# Minibinder design against a bacterial DUF721 domain-containing protein

The target is a DUF721 domain-containing protein from bacteria.

Target sequence: MKKLETVGDILSRVLKSLEIDQRMDETRALTAWPEAAGPKIAANTRAVSVIRGRLMVEAKSPAWVQECTLLKVRLKGKINQLIGAEAVKDITFKVGPF

Starting binder sequence: SRRIRAMIRRIKIAIRIIERIKRKIIRKLNAPGVSERDRRRLKKDLRMVNETLRLLHIRLGNEIKYLAEVEAAEGGGSSDNN

Backbone model:
């Protein structure tokens, strides 16, 4: 009943007033990747960037790249579901340093 | 590139504002006589502020990388090489 505005409300207002709140959905995709991918895939991959709706994911091996590429549509759908927005338009997988 | 630079400026502004909020929270945590209830609330607020700053720094880095890529393509693609 008492307090009008929490720190969370202030942070949201700042981001919205500077017109950067929409692009934060793309950044949230990076943090949502492990949950979207599930434990086995998450242990063998790492989300590294999102640029213009493209999520870049590094994998341990070419085999993991191939496996994740076959699941791309499902993984994209799951991550967008978790963040509540259609922020990820495509996922690119490549072998990367771990 | 003008639009990307404007976004970078806005992110930097957001970081400065949120860092001021962070400093205020830290000052309150360090003040004498802070109750245990207030300390718990302030620590929760600080975690939220730190997470927001983390996301903003990731976003800033991505925008800077994107700007560099766009400007390289403009300079190396077809016309001026500077």
């Amino acid at each position: 009943m008492k307090k009008l505005e929490t720190v969370g409300d202030i942070l949201s207002r700042v981001l919205k007033s500077l017109e950067i709140d929409q692009r934060m959905d793309e950044t949230r995709a990076l943090t949502a990747w492990p949950e979207a991918a599930g434990p086995k895939i998450a242990a063998n991959t790492r989300a590294v960037s999102v640029i213009r709706g493209r999520l870049m994911v590094e994998a341990k091996s070419p085999a993991w790249v191939q496996e994740c590429t076959l699941l791309k549509v499902r993984l994209k759908g799951k991550i967008n579901q978790l963040i509540g927005a259609e922020a990820v338009k495509d996922i690119t997988f490549k072998v990367g340093p771990f | 590139s003008r639009r990307i630079r404007a976004m970078i400026r806005r992110i930097k502004i957001a970081i400065r504002i949120i860092e001021r909020i962070k400093r205020k929270i830290i000052r309150k945590l360090n003040a004498p006589g802070v109750s245990e209830r207030d300390r718990r609330r302030l620590k929760k607020d600080l975690r939220m502020v730190n997470e927001t700053l983390r996301l903003l720094h990731i976003r800033l880095g991505n925008e800077i990388k994107y700007l560099a890529e766009v400007e390289a393509a403009e300079g190396g693609g077809s016309s001026d090489n500077n």

All structures and binding outcomes here are computed predictions, not experimental measurements.

Step 1. The starting binder receives Asp45→Lys + Met48→Lys + Glu63→Lys, all in helix 2. Asp45 rests against target Val7, Met48 lies against target Gly8 and Leu11, and Glu63 grazes target Arg23. The set is predicted to destabilize the complex and is dropped. The mutant has no reliably modelled binding position, so its contacts cannot be read. Charge beside a hydrophobic patch, or repulsion from target Arg23, could be responsible, but no mutation is isolated.

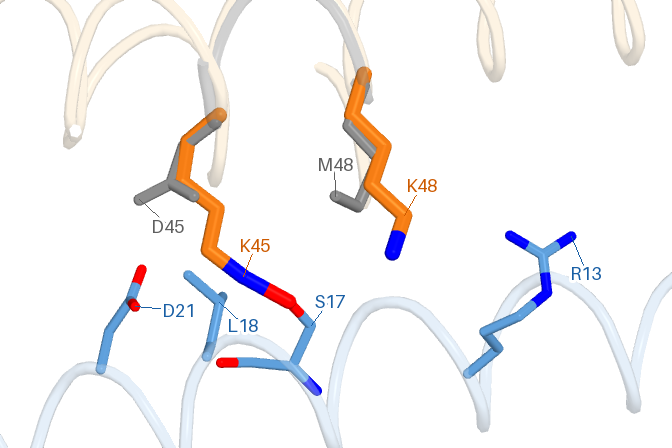
Met48→Lys + Asp45→Lys near target Arg13, Ser17, Leu18 and Asp21, with the old binder overlaid on the new pose, old side chains gray, new ones orange and target residues blue. Here and below, any dashes link polar atoms that lie close in one sampled model; a bond that most other predictions lack is treated as absent in the text.

Step 2. Tyr66→Lys changes a helix 2 residue that just reaches target Arg52. The predicted effect is neutral, and the starting design remains the running best. The lysine finds no lasting partner on the target, which suggests that the tyrosine's light contact contributes little.

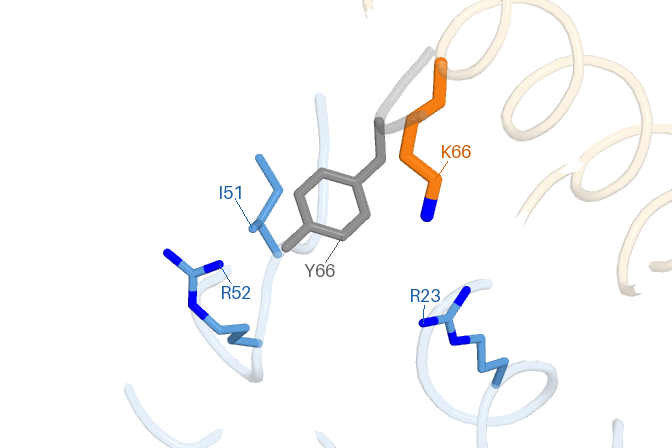
Tyr66→Lys with target Arg23, Ile51 and Arg52.

Step 3. Tyr66→Glu puts an acid in place of the same tyrosine beside target Arg52. This design is superior by the score and becomes the running best. Binder Glu66 forms a salt bridge with target Arg23. Since lysine also removes the ring and gains nothing, the benefit probably comes from the complementary charge.

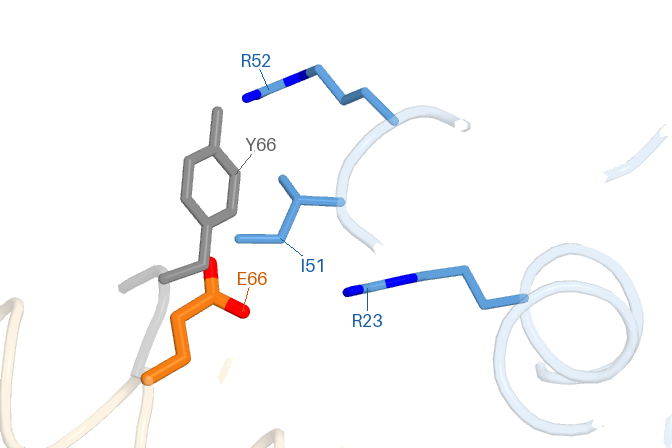
Tyr66→Glu with target Arg23, Ile51 and Arg52.

Step 4. Met7→Tyr + Ala14→Trp + Ile58→Phe adds aromatic rings to both helices. In helix 1, Met7 brushes target Glu19 and Ile20, and Ala14 brushes target Val14, Leu18 and Ile20; in helix 2, Ile58 sits against target Thr27. The predicted effect is negative, and the running best stands. The binder can no longer be placed with confidence. The rings may crowd the interface, although their separate effects are unknown.

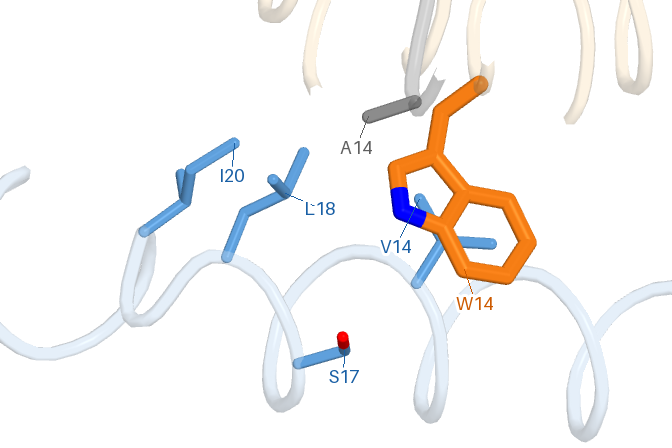
Ala14→Trp with target Val14, Ser17, Leu18 and Ile20.

Step 5. Lys65→Leu alters a helix 2 residue with no consistent target contact. The design is level with the running best by the score and is not kept. The leucine grazes target Val48, while binder Ile58 gains contact with target Leu30 and binder Asn62 hydrogen-bonds to the backbone of target Val50. These added contacts apparently bring no net benefit.

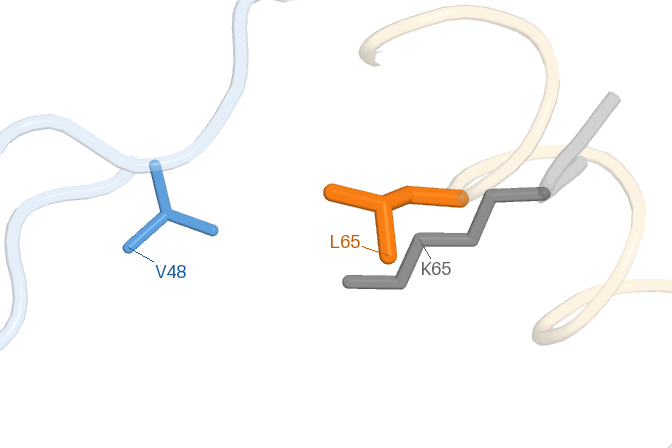
Lys65→Leu with target Val48.

Step 6. Arg10→Asn shortens a helix 1 residue that lies against target Leu18 and hydrogen-bonds to its backbone. Predicted stability is essentially unchanged, so arginine stays. Asparagine makes both of the same interactions, suggesting that a small neutral amide can do this job without arginine's length or charge.

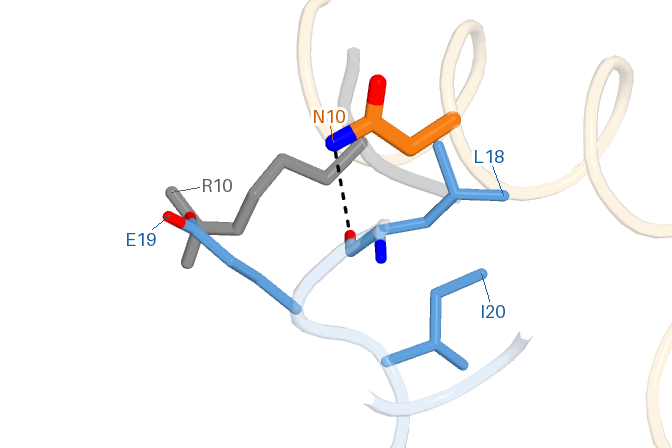
Arg10→Asn with target Leu18, Glu19 and Ile20.

Step 7. Asn62→Val replaces a polar helix 2 residue in light contact with target Leu30. The mutation is predicted to stabilize the complex greatly and joins the running best. The valine lightly touches target Leu30, Val50 and Ile51. Elsewhere, binder Arg59 gains a salt bridge with target Glu26 and loses its hydrogen bond to the backbone of target Ile20. Binder Met7 meets target Arg23, and binder Met48 reaches target Val7 as binder Ile25 leaves it. Valine probably suits its nonpolar neighbors better than an amide does, though with such light contacts the wider adjustment may also matter.

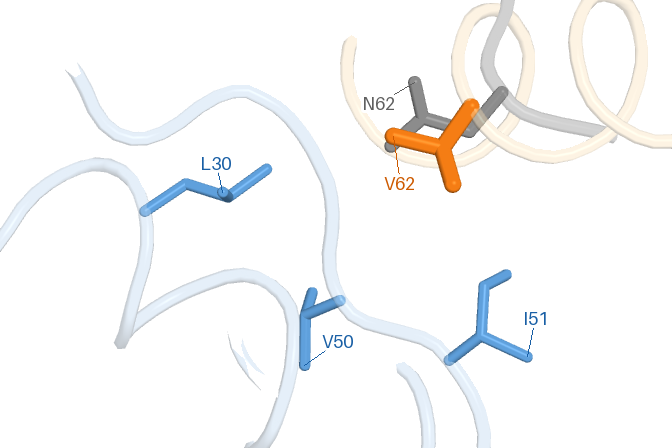
Asn62→Val with target Leu30, Val50 and Ile51.

Step 8. Arg59→Leu changes a helix 2 residue that lies against target Thr27 and the like-charged Arg23, forms a salt bridge with target Glu26, and hydrogen-bonds to the backbone of target Val50. The predicted effect is neutral, and Arg59 is retained. Leucine settles against target Arg23 and Met24, while binder Met48 loses target Val7 and binder Leu56 loses target Leu15. Nonpolar contact and relief from repulsion may offset the lost polar bonds.

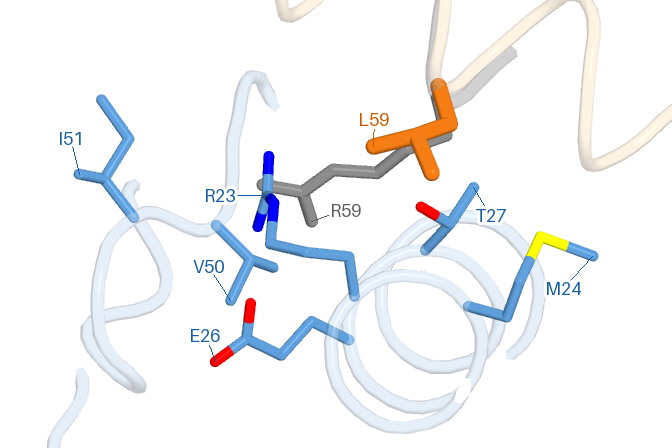
Arg59→Leu with target Arg23, Met24, Glu26, Thr27, Val50 and Ile51.

Step 9. Lys28→Glu + Asp38→Glu + Val62→Ala spans both helices. Lys28 in helix 1 and Asp38 in helix 2 have no lasting target contact, while Val62 skims target Leu30, Val50 and Ile51. The result is inferior by the score and is discarded. None of the new residues holds a contact with the target. Alanine may be too short to reach the nonpolar patch, but the other mutations, one a charge reversal, could also contribute.

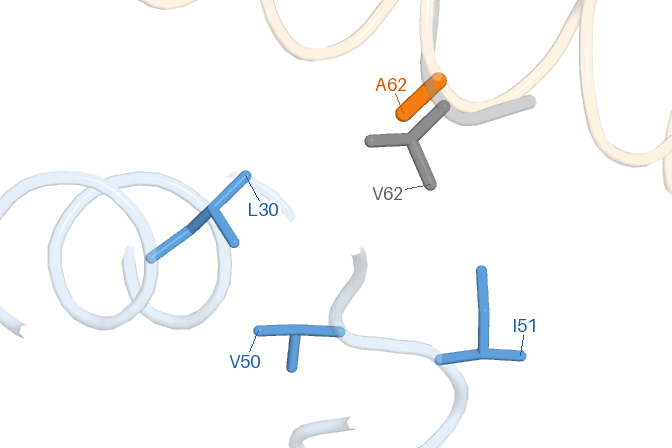
Val62→Ala with target Leu30, Val50 and Ile51.

Step 10. Asp45→Trp places a large ring where helix 2 meets target Val7. By the score, the design is neither superior nor inferior, and the running best holds. Tryptophan still lies against target Val7. Binder Thr52 gains contact with target Leu11, but binder Met48 loses target Gly8 and Leu11, and binder Arg3 approaches the like-charged target Arg52. The gains and losses appear to cancel.

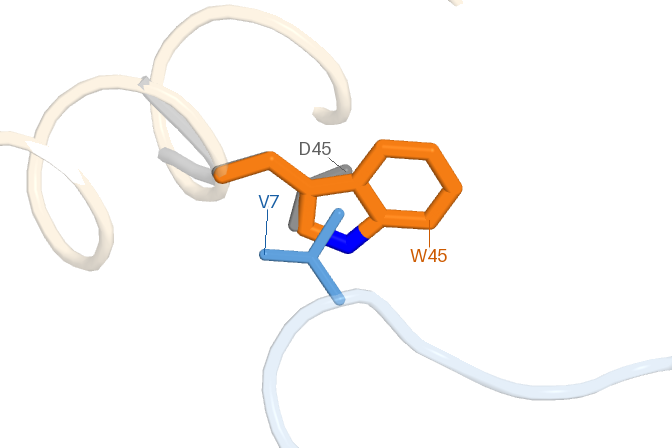
Asp45→Trp with target Val7.

Step 11. Ala14→Phe + Asp45→Ser + Leu56→Phe alters both helices. Ala14 grazes target Leu15, Leu18 and Ile20, Asp45 meets target Val7, and Leu56 in helix 2 rests on target Leu15 and Met24. The predicted effect is strongly negative, and the set is dropped. Binder Phe14 presses on target Val14, Leu18 and Ile20, the other new residues keep their predecessors' partners, and binder Val49 loses target Leu11. The contacts do not readily explain so large a decline. As in step 4, added bulk may disturb the fit, but no single mutation can be blamed.

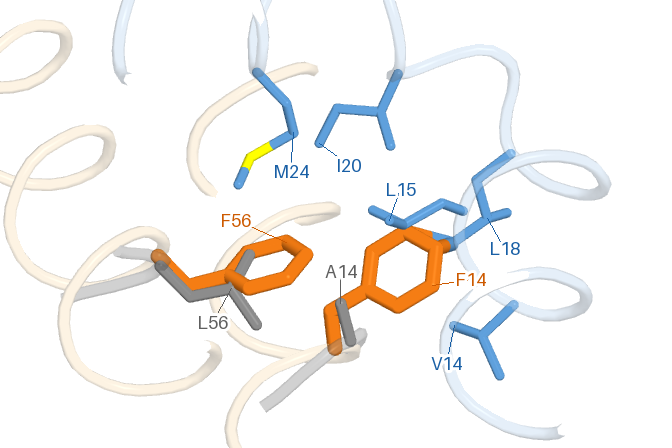
Ala14→Phe + Leu56→Phe with target Val14, Leu15, Leu18, Ile20 and Met24.

Step 12. Arg10→Trp exchanges the arginine that contacts target Leu18 and bonds to its backbone. The mutation is predicted to destabilize the complex and is not carried forward. Tryptophan lies against target Leu18 and Ile20 without the hydrogen bond, while binder Met7 loses target Ile20 and binder Met48 loses target Val7. The ring may displace a neighbor while giving up a polar interaction.

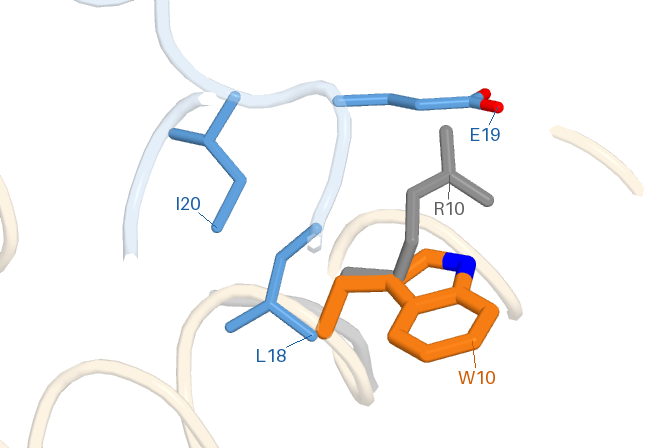
Arg10→Trp with target Leu18, Glu19 and Ile20.

Step 13. Arg10→Asn returns, now in a binder carrying Val62, where the arginine still touches target Leu18 and bonds to its backbone. Predicted stability stays about the same, and the running best is unchanged. Asparagine preserves both interactions and also reaches target Ile20, which gains binder Leu56 and loses binder Met7. At this stage, the position seems to suit a polar side chain better than a bulky ring.

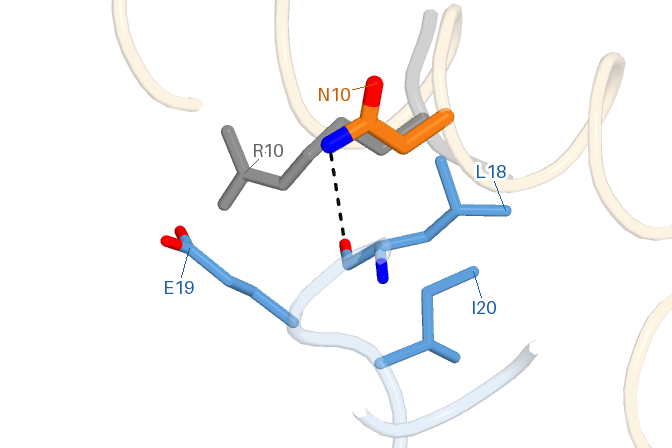
Arg10→Asn beside target Leu18, Glu19 and Ile20.

Step 14. Met7→Gly + Ile18→Val + Thr52→His shrinks two helix 1 residues and enlarges one in helix 2. Met7 lies against target Ile20 and Arg23, Ile18 meets target Leu11 and Val14, and Thr52 brushes target Leu11, Leu15 and Met24. The predicted effect is positive, and all three enter the running best. Binder Val18 and His52 both sit against target Leu11, while Gly7 only grazes target Arg23. Binder Arg59 gains a hydrogen bond to the backbone of target Arg23, and binder Arg10 loses its bond to target Leu18. Binder Val49 and Leu56 lose target Leu11 and Leu15, respectively. Histidine may fill space while the smaller residues let the helices settle, but the credit belongs to the set.

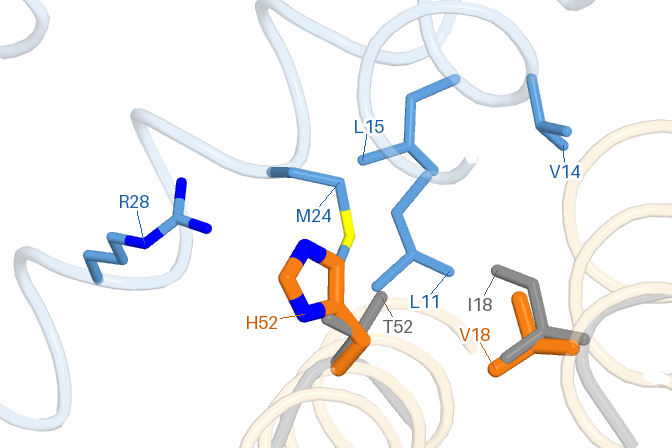
Thr52→His + Ile18→Val with target Leu11, Val14, Leu15, Met24 and Arg28.

Step 15. Asp45→Ile puts a branched nonpolar residue in place of the acid against target Val7. The design is comparable by the score, so aspartate remains. Isoleucine keeps the contact, and binder Arg59 gains a hydrogen bond to target Thr27. With aspartate, tryptophan and isoleucine faring alike, this position appears tolerant.

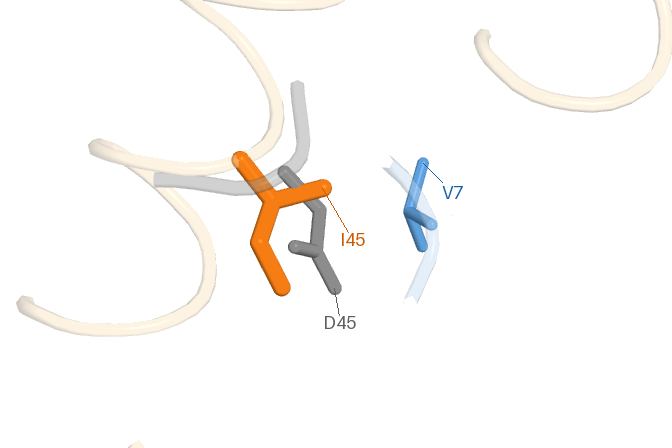
Asp45→Ile with target Val7.

Step 16. Val62→Asn restores the starting residue where valine lightly touches target Leu30, Val50 and Ile51. The design is far inferior by the score, and valine stays. Asparagine grazes target Leu30, Ser49 and Val50; binder Arg10 regains its bond to the backbone of target Leu18, and binder Arg59 loses contact with target Thr27. This mirrors step 7 and supports the inference that an amide is poorly compensated for shedding water beside this nonpolar patch.

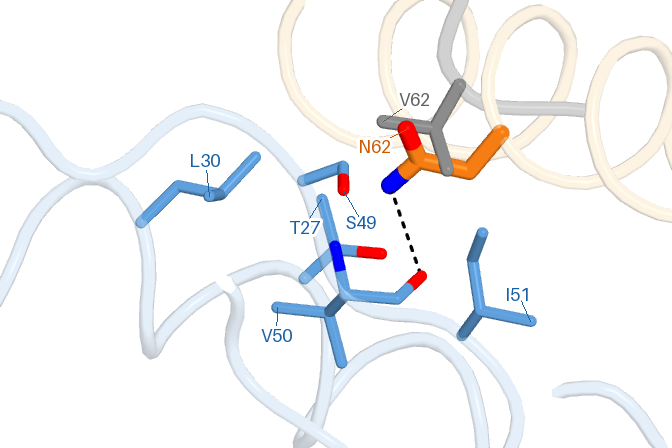
Val62→Asn with target Thr27, Leu30, Ser49, Val50 and Ile51.

The overall best is the design from step 14, carrying Met7→Gly + Ile18→Val + Thr52→His + Asn62→Val + Tyr66→Glu. It is far superior to the start by the score, and its interface is predicted with confidence.

Final binder sequence: SRRIRAGIRRIKIAIRIVERIKRKIIRKLNAPGVSERDRRRLKKDLRMVNEHLRLLHIRLGVEIKELAEVEAAEGGGSSDNN

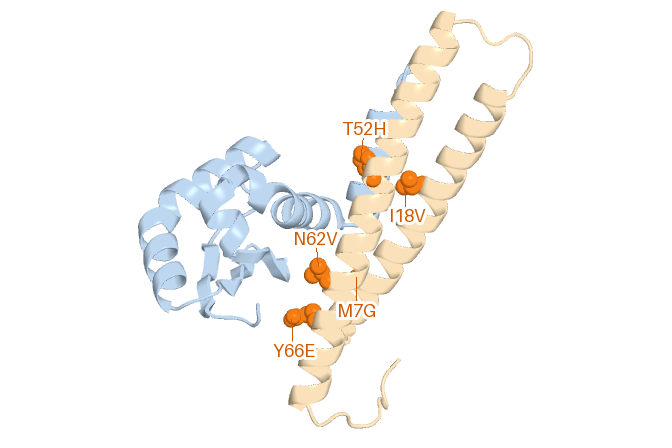
The whole final complex, with the target pale blue, the binder pale orange and side chains that differ from the start as orange spheres.

The predictions favor a largely nonpolar face of moderately sized side chains. On binder helix 1, Ile11, Ile13, Ile17 and Val18 cover target Ile20, Leu18, Val14 and Leu11, respectively. On helix 2, Met48 and His52 meet target Leu11, while Leu55, Leu56 and Ile58 together cover target Met24, Thr27 and Arg28. The clearest preferences are a compact hydrophobic valine at binder position 62, near target Leu30, Val50 and Ile51, and glutamate at position 66. An acid near target Arg23 seems favored: in the final model binder Glu63 supplies that salt bridge, while Glu66 rests against target Ile51.

The predictions allow arginine or asparagine at binder position 10, arginine or leucine at 59, and varied residues at 45. They disfavor asparagine at 62 and tryptophan at 10. On the weaker evidence of combined mutations, they also argue against alanine at 62, lysines across 45, 48 and 63, and added aromatic bulk at 7, 14, 56 and 58.